# Fitting a nanobody to photoactive yellow protein

How does a binder cover a greasy patch surrounded by positive charge? That is the problem posed by this site on photoactive yellow protein from Corallococcus. Aromatic side chains offer a surface to bury, a strand offers backbone hydrogen bonds, and nearby arginines need either water or a polar partner.

Target sequence: MESLDALIQRVDGMSELELDHLPLGMIQLDGQGRILKFNRTEASLARIQAREQIGKNFFYDVAPCTRVRQFFGLFQEGVREKKLYQTFGFVFRFAHGARHVAITLFYSDKTESVWVLVSDKKTPDAR

Starting nanobody: QVQLVESGGGLVQAGDSLRLSCAASGRTSSDLNSGWFRQALGKEREFVAVISSDGGSTYYTDSVKGRFTISRDNAKNTVYLQMNSLKPEDTAVYYCARSYLEPEDFGPDERDFNYWGQGTQVTVSS

Predicted structure:
Amino acid sequence: MESLDALIQRVDGMSELELDHLPLGMIQLDGQGRILKFNRTEASLARIQAREQIGKNFFYDVAPCTRVRQFFGLFQEGVREKKLYQTFGFVFRFAHGARHVAITLFYSDKTESVWVLVSDKKTPDAR
Amino acid sequence: QVQLVESGGGLVQAGDSLRLSCAASGRTSSDLNSGWFRQALGKEREFVAVISSDGGSTYYTDSVKGRFTISRDNAKNTVYLQMNSLKPEDTAVYYCARSYLEPEDFGPDERDFNYWGQGTQVTVSS
């Protein structure tokens, strides 16, 4: 898989089909946290339907566990500053078990949106 | 949905040891990252220690390194703070907290924790 730096340069131009074939979770949020895109990789790992998430608020409707300073706070600051590229560890809890993930938040000037990249912490990121 | 209850606080003399416990209940409680914070009278709440959900990573504020040890027993859904060589400046209400964030090597901010206990008083007399 390409490096995170390479991936973030082209995500805005990727179709939903291309996003669905990536080996990591990809979620695009508008400046208010509403879900614009939600790829099938993440939907499958979370055992939810991607289509049903579009238009919901990620922080209030889908993943309230993310309402902490080093997730939602970074998002809010990133949107305000129009600058965000941060990676950190997080734990998503589901009925079927826990997912220990690396979260990357990236603000795109081109689309005025924030990408949430979700990868497993089995191996360190290439960067 | 996660409930945290601290116990083990009390009045001790300088140099004594004390062990705090934080029992957690609820559907998602046993595998969260856990920490201890404290608040002395008239001061802001400050970070003390954090432990990862699997117990593999721990971090401490500088003033307690070497004296305090955080540990966990996931079978009992309980996190402990062993406090040795207590000093009057350790006097505070101690709060346990849980977070979905993985711990980092710099002290966590209290705003990074999702769930909080009610607190237990520790008083260290000189």

All structures and binding outcomes here come from computation, with nothing measured. Numbering runs sequentially along each chain, without an antibody scheme.

The starting binder relies mostly on its CDR3 loop. Y100 lies against target C65, F90 and R93, and L101 nestles among target V68, Q70, F88 and F90. The backbones of Y100 and E102 pair with those of target V91 and G89. D109 and D112 form salt bridges with target R69, as does D31 in CDR1 with target R93. Each design is compared with the current lead, initially this nanobody.

## The rim and the end of CDR3

Problem: What does L32M + F113Y do?

Solution: The predicted effect is strongly negative. L32 in CDR1 only grazes target R93, and F113 in CDR3 has no stable partner, yet the mutant cannot be placed reliably on the target. The contacts do not explain why.

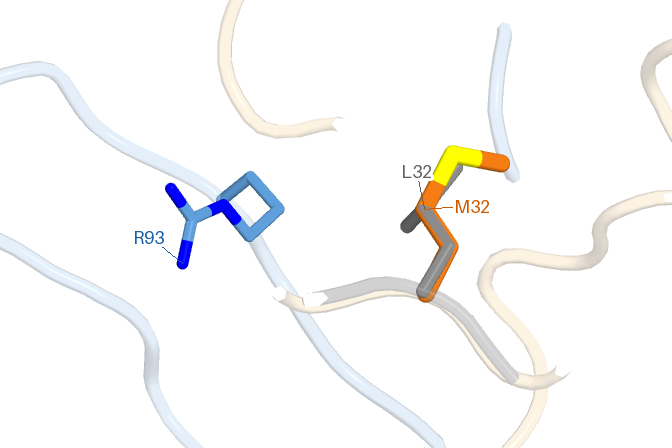
L32M near target R93, with the old side chain gray, the new one orange and target residues blue. Only one of the repeated predictions is pictured each time, with dashes for its possible hydrogen bonds; a bond that most other predictions lack is treated as absent in the text.

Problem: How does S53P + F113Y fare?

Solution: It is far inferior by the score, with no dependable binding geometry. S53 in CDR2 only brushes target H100 in the current lead. Proline may distort that loop, but its effect cannot be separated from the tyrosine's.

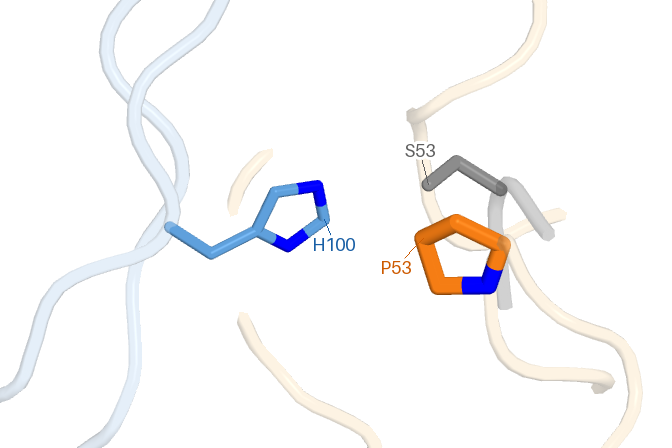
S53P beside target H100.

Problem: What follows from D109N + D112K?

Solution: The pair is predicted to diminish binding sharply. Both aspartates pair with target R69, and D112 also hydrogen-bonds to the backbone of target R69 and Q70. The mutant has no convincing pose, plausibly because a neutral amide and a positive lysine cannot balance the arginine's charge.

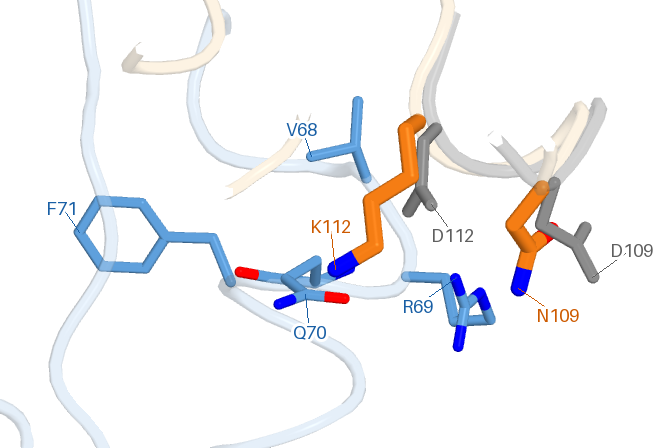
D109N and D112K with target V68, R69, Q70 and F71.

Problem: What about F113G + N114K?

Solution: The design scores far below the current lead. N114 normally hydrogen-bonds to the backbone of target C65, but now the whole placement is uncertain. Lysine may fit that spot poorly, while glycine may loosen the end of CDR3.

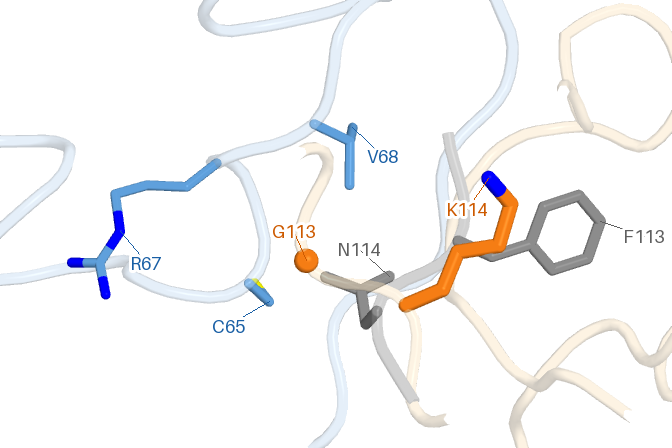
F113G and N114K near target C65, R67 and V68.

Problem: How does N33D + G107A + E110P compare?

Solution: Its predicted effect is negative. Position 33 in CDR1 loses a faint touch on target V91, while CDR3 positions 107 and 110 lack steady contacts before and after. Binder S29 even gains a hydrogen bond to target R93, so the contacts leave the decline largely unexplained.

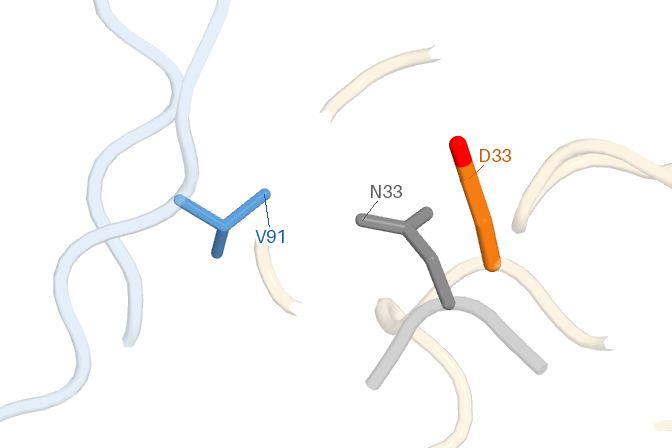
N33D near target V91.

Problem: What happens with D112S + N114Y?

Solution: Predicted binding falls steeply, and no trustworthy complex emerges. Serine cannot reproduce the salt bridge from D112 to target R69, and tyrosine is much bulkier than the asparagine that bonds to target C65. Either change could be responsible.

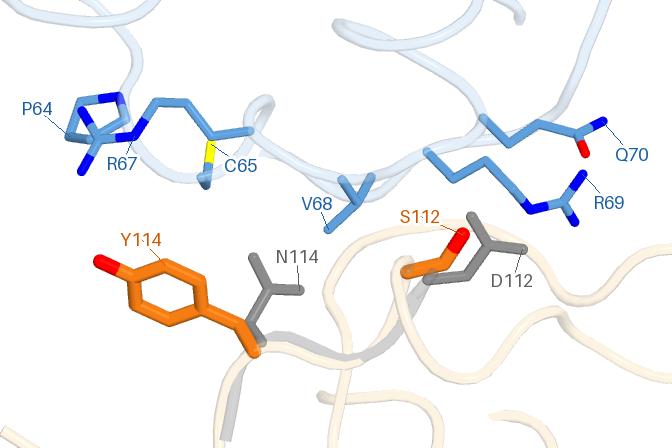
D112S and N114Y with target C65, R69, Q70 and their neighbors.

## The hydrophobic patch and the strand edge

Problem: What is the effect of T28S + Y100N?

Solution: It is strongly negative in the prediction, leaving the pose unresolved. T28 in CDR1 merely skims target R93, whereas Y100 rests against target C65, F90 and R93. Losing that broad aromatic surface is the likelier cause, though it is not tested alone.

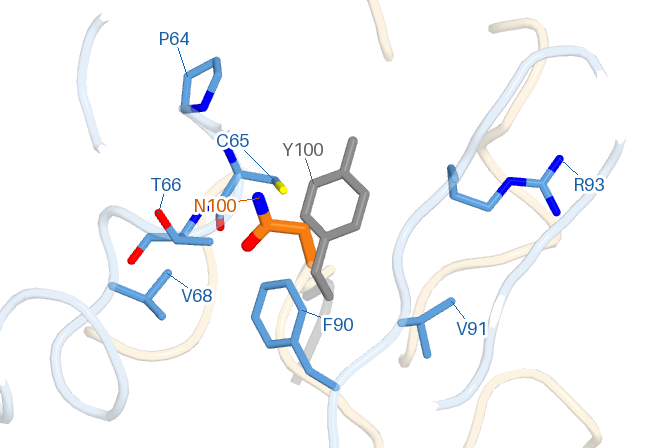
Y100N among target C65, F90, V91 and R93.

Problem: Where does N33D + L101R + D109S land?

Solution: It is much inferior by the score and finds no reliable fit. Arginine brings charge to the leucine's seat beside target F88 and F90, where shedding water would be costly. Serine also removes an acid that pairs with target R69, and N33D alters a marginal contact with target V91, so the blame may be shared.

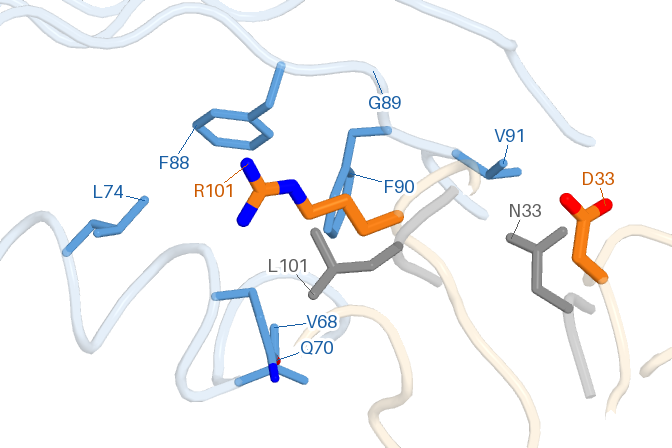
L101R and N33D with target V68, Q70, F88, F90 and V91.

Problem: Does S53N + F113M change anything?

Solution: It is predicted to diminish binding greatly, with no clear docking position. The current lead has only a light contact between S53 and target H100, and nothing steady at F113, so direct contacts offer little explanation.

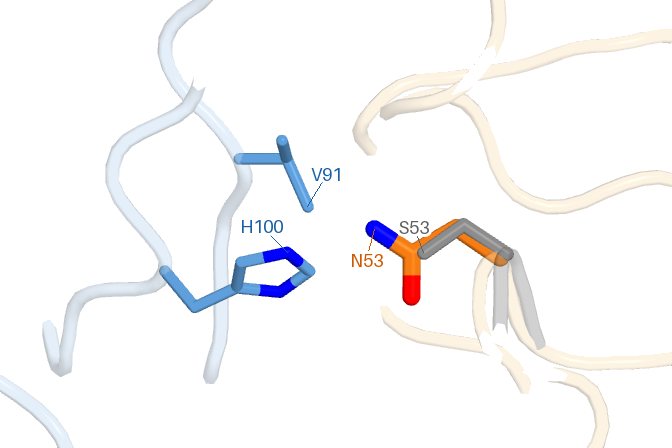
S53N near target V91 and H100.

Problem: What comes of E102P + R111H?

Solution: The predicted effect is heavily negative, and the complex becomes uncertain. E102 hydrogen-bonds to target H100 and pairs backbones with target G89, while R111 pairs backbones with target R69. Proline lacks an amide hydrogen and may break the strand pairing, although histidine could contribute too.

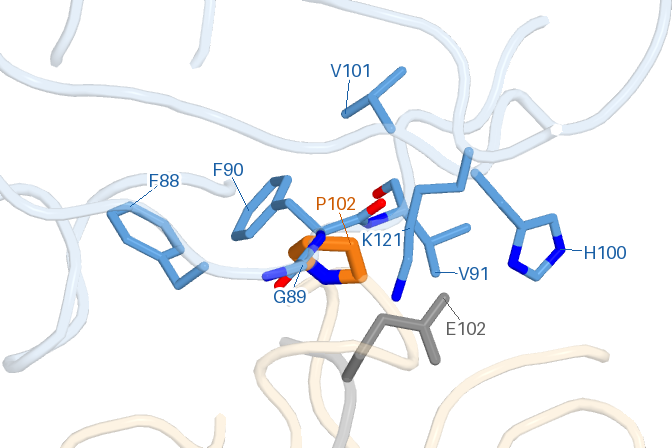
E102P with target G89, F90, H100 and K121.

## Around target H100 and R69

Problem: How does S34A + S53W + E104D fare?

Solution: It is predicted to boost binding and becomes the current lead. Where serine hardly reaches target H100, tryptophan lies against it and forms a hydrogen bond, although L101 loses contact with target V68. Positions 34 and 104 have no steady partners either way, making the large ring the likeliest, though unproven, contributor.

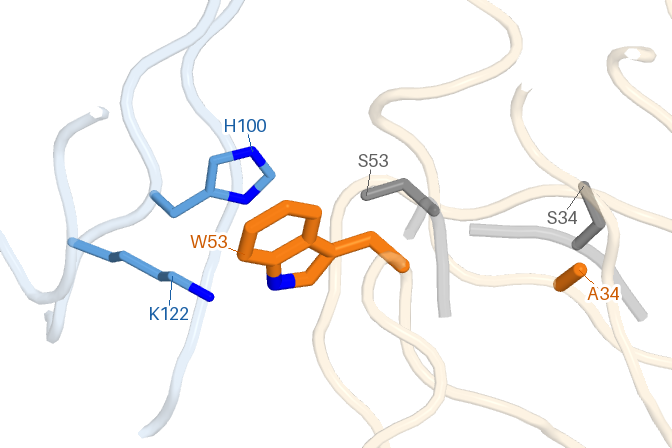
S53W and S34A with target H100 and K122.

Problem: What does N33T + R111L do?

Solution: The design is far superior by the score, and both mutations carry forward. Leucine keeps the backbone hydrogen bond and packing with target R69 while removing a positive charge beside it, which probably relieves repulsion. T33 gives up a faint contact with target V91.

Elsewhere, L101 regains target V68, W53 loses its hydrogen bond to target H100, and Y100 stops packing against target V91. Binder R27 also comes close to the similarly charged target R93.

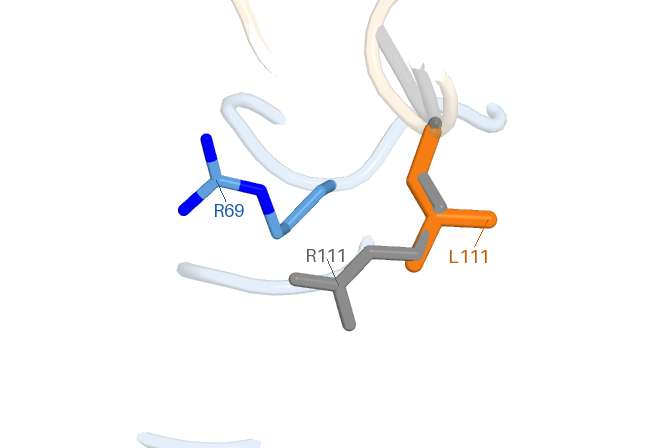
R111L beside target R69.

Problem: What happens with W53S + L111R?

Solution: Predicted binding drops sharply. Serine trades the ring's packing against target H100 for glancing contacts with target V91 and H100, and arginine again puts positive charge beside target R69. E102 also loses a salt bridge that the current lead makes with target K121. This supports the value of W53 and L111 together, without separating them.

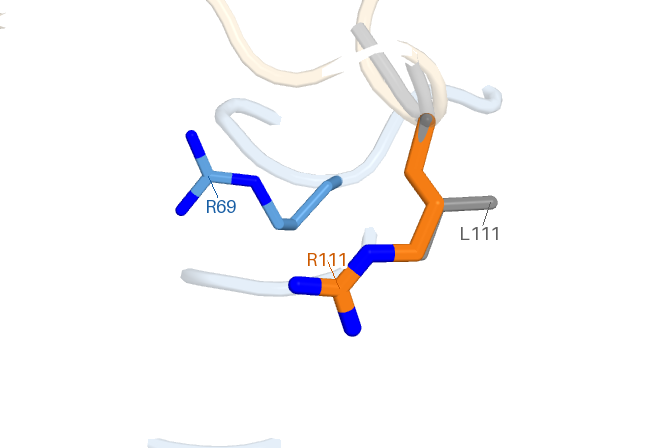
L111R next to target R69.

## Along the CDR3 loop

Problem: How does L101G + E102T compare?

Solution: It is far inferior by the score, with no credible pose. Glycine deletes the side chain lodged among target V68, Q70, F88 and F90, and threonine lacks the charge to pair with target K121. Both losses plausibly matter.

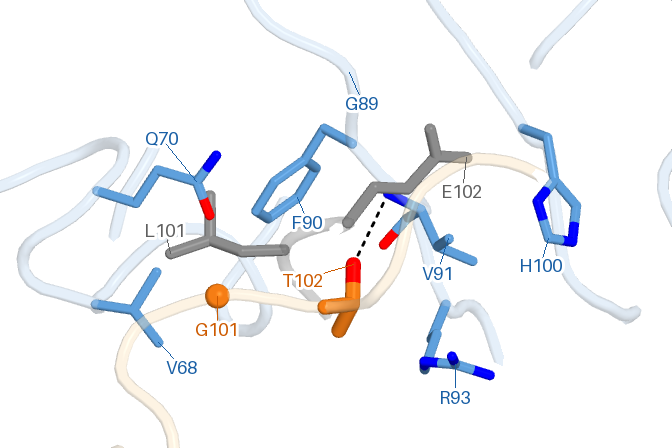
L101G and E102T with target V68, Q70, G89, F90 and H100.

Problem: What about L101R + D112P?

Solution: The predicted effect is strongly negative, and the binder has no settled position. Arginine again replaces the leucine on the hydrophobic patch, while proline removes the acid that engages target R69 and the backbone of target Q70. Two anchors are probably disrupted at once.

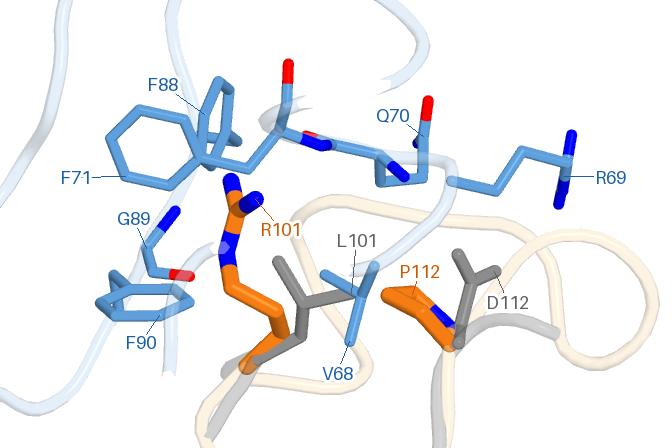
L101R and D112P with target R69, Q70, F88 and F90.

Problem: Where does T28I + L111V land?

Solution: It is predicted to diminish binding substantially. Position 28 still only grazes target R93, and binder R27 is no longer close to that arginine. Valine keeps the packing against target R69 but loses the backbone hydrogen bond, perhaps because branching next to the backbone shifts the loop.

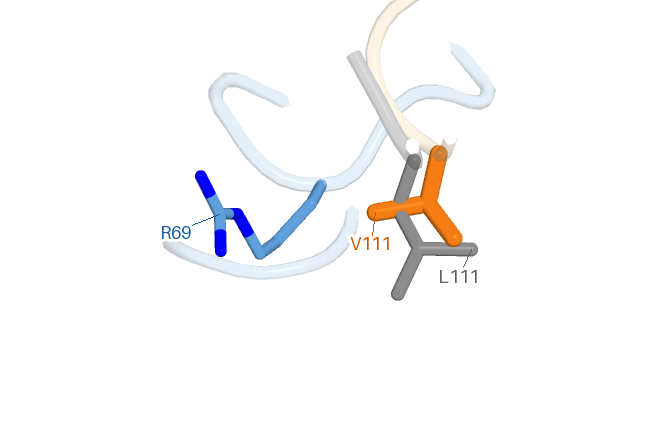
L111V beside target R69.

Problem: What follows from W53S + G107R + L111E?

Solution: The design is inferior by the score. Glutamate preserves the backbone bond and packing with target R69 but forms no salt bridge, despite its opposite charge. R107, like the glycine before it, has no steady partner. Serine scarcely reaches target H100, so lost tryptophan packing may contribute.

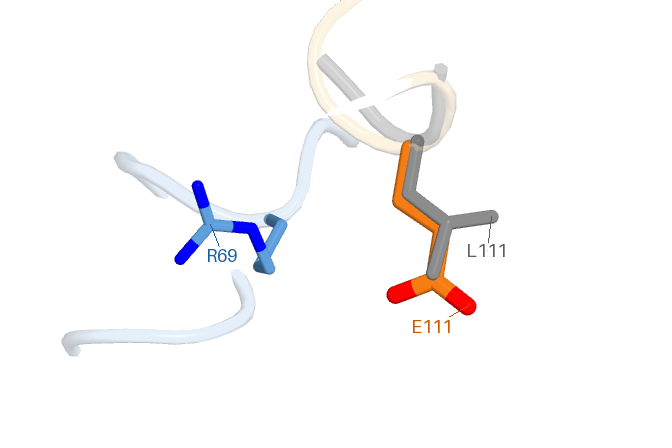
L111E next to target R69.

Problem: What is the effect of G107L + F113Y?

Solution: The predicted effect is positive, making this the current lead. L107 gains a light touch on target Q70, and Y113 brushes target V68 as phenylalanine does. The benefit may be indirect: Y100 now packs against target V91, E102 packs against target H100, and D112 adds a hydrogen bond to target Q70. F113Y also appears in two much poorer designs, so it cannot be called helpful by itself.

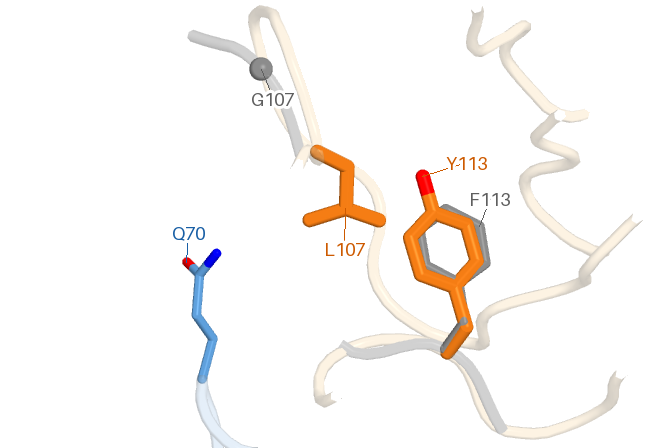
G107L and F113Y with target Q70.

## What the target wants

This last design is the best overall and far superior to the start by the score. It carries N33T + S34A + S53W + E104D + G107L + R111L + F113Y, and its interface is predicted with confidence.

Final nanobody: QVQLVESGGGLVQAGDSLRLSCAASGRTSSDLTAGWFRQALGKEREFVAVISWDGGSTYYTDSVKGRFTISRDNAKNTVYLQMNSLKPEDTAVYYCARSYLEPDDFLPDELDYNYWGQGTQVTVSS

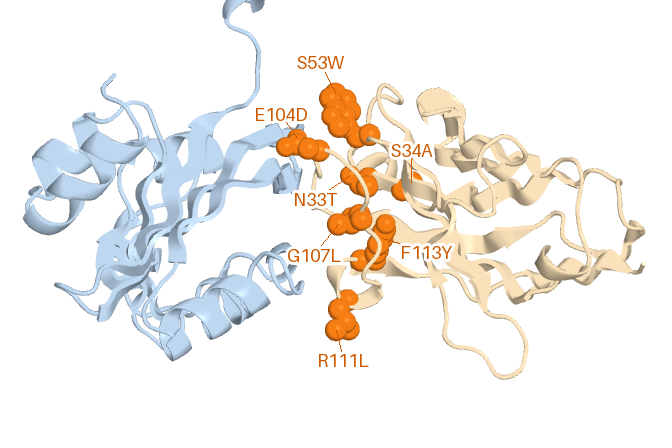
The final complex, with the target pale blue, the binder pale orange and side chains that differ from the start as orange spheres.

Because the mutations come in groups, preferences at single positions remain inferences. At the center, the predictions favor aromatic Y100 and aliphatic L101 over the patch around target F90. Beside them, E102 pairs with the backbone of target G89 and offers an acid to target H100 and K121.

At the edges, they favor acids facing arginines: D109 and D112 for target R69, and the unvaried D31 for target R93. Position 111 does best with a neutral leucine that keeps its backbone bond to target R69. A large ring at 53 suits target H100, and asparagine at 114 suits the backbone of target C65.

The predictions disfavor shrinking the hydrophobic anchors, putting charge at 101, placing positive side chains beside target R69, and introducing proline where CDR3 hydrogen-bonds to the target.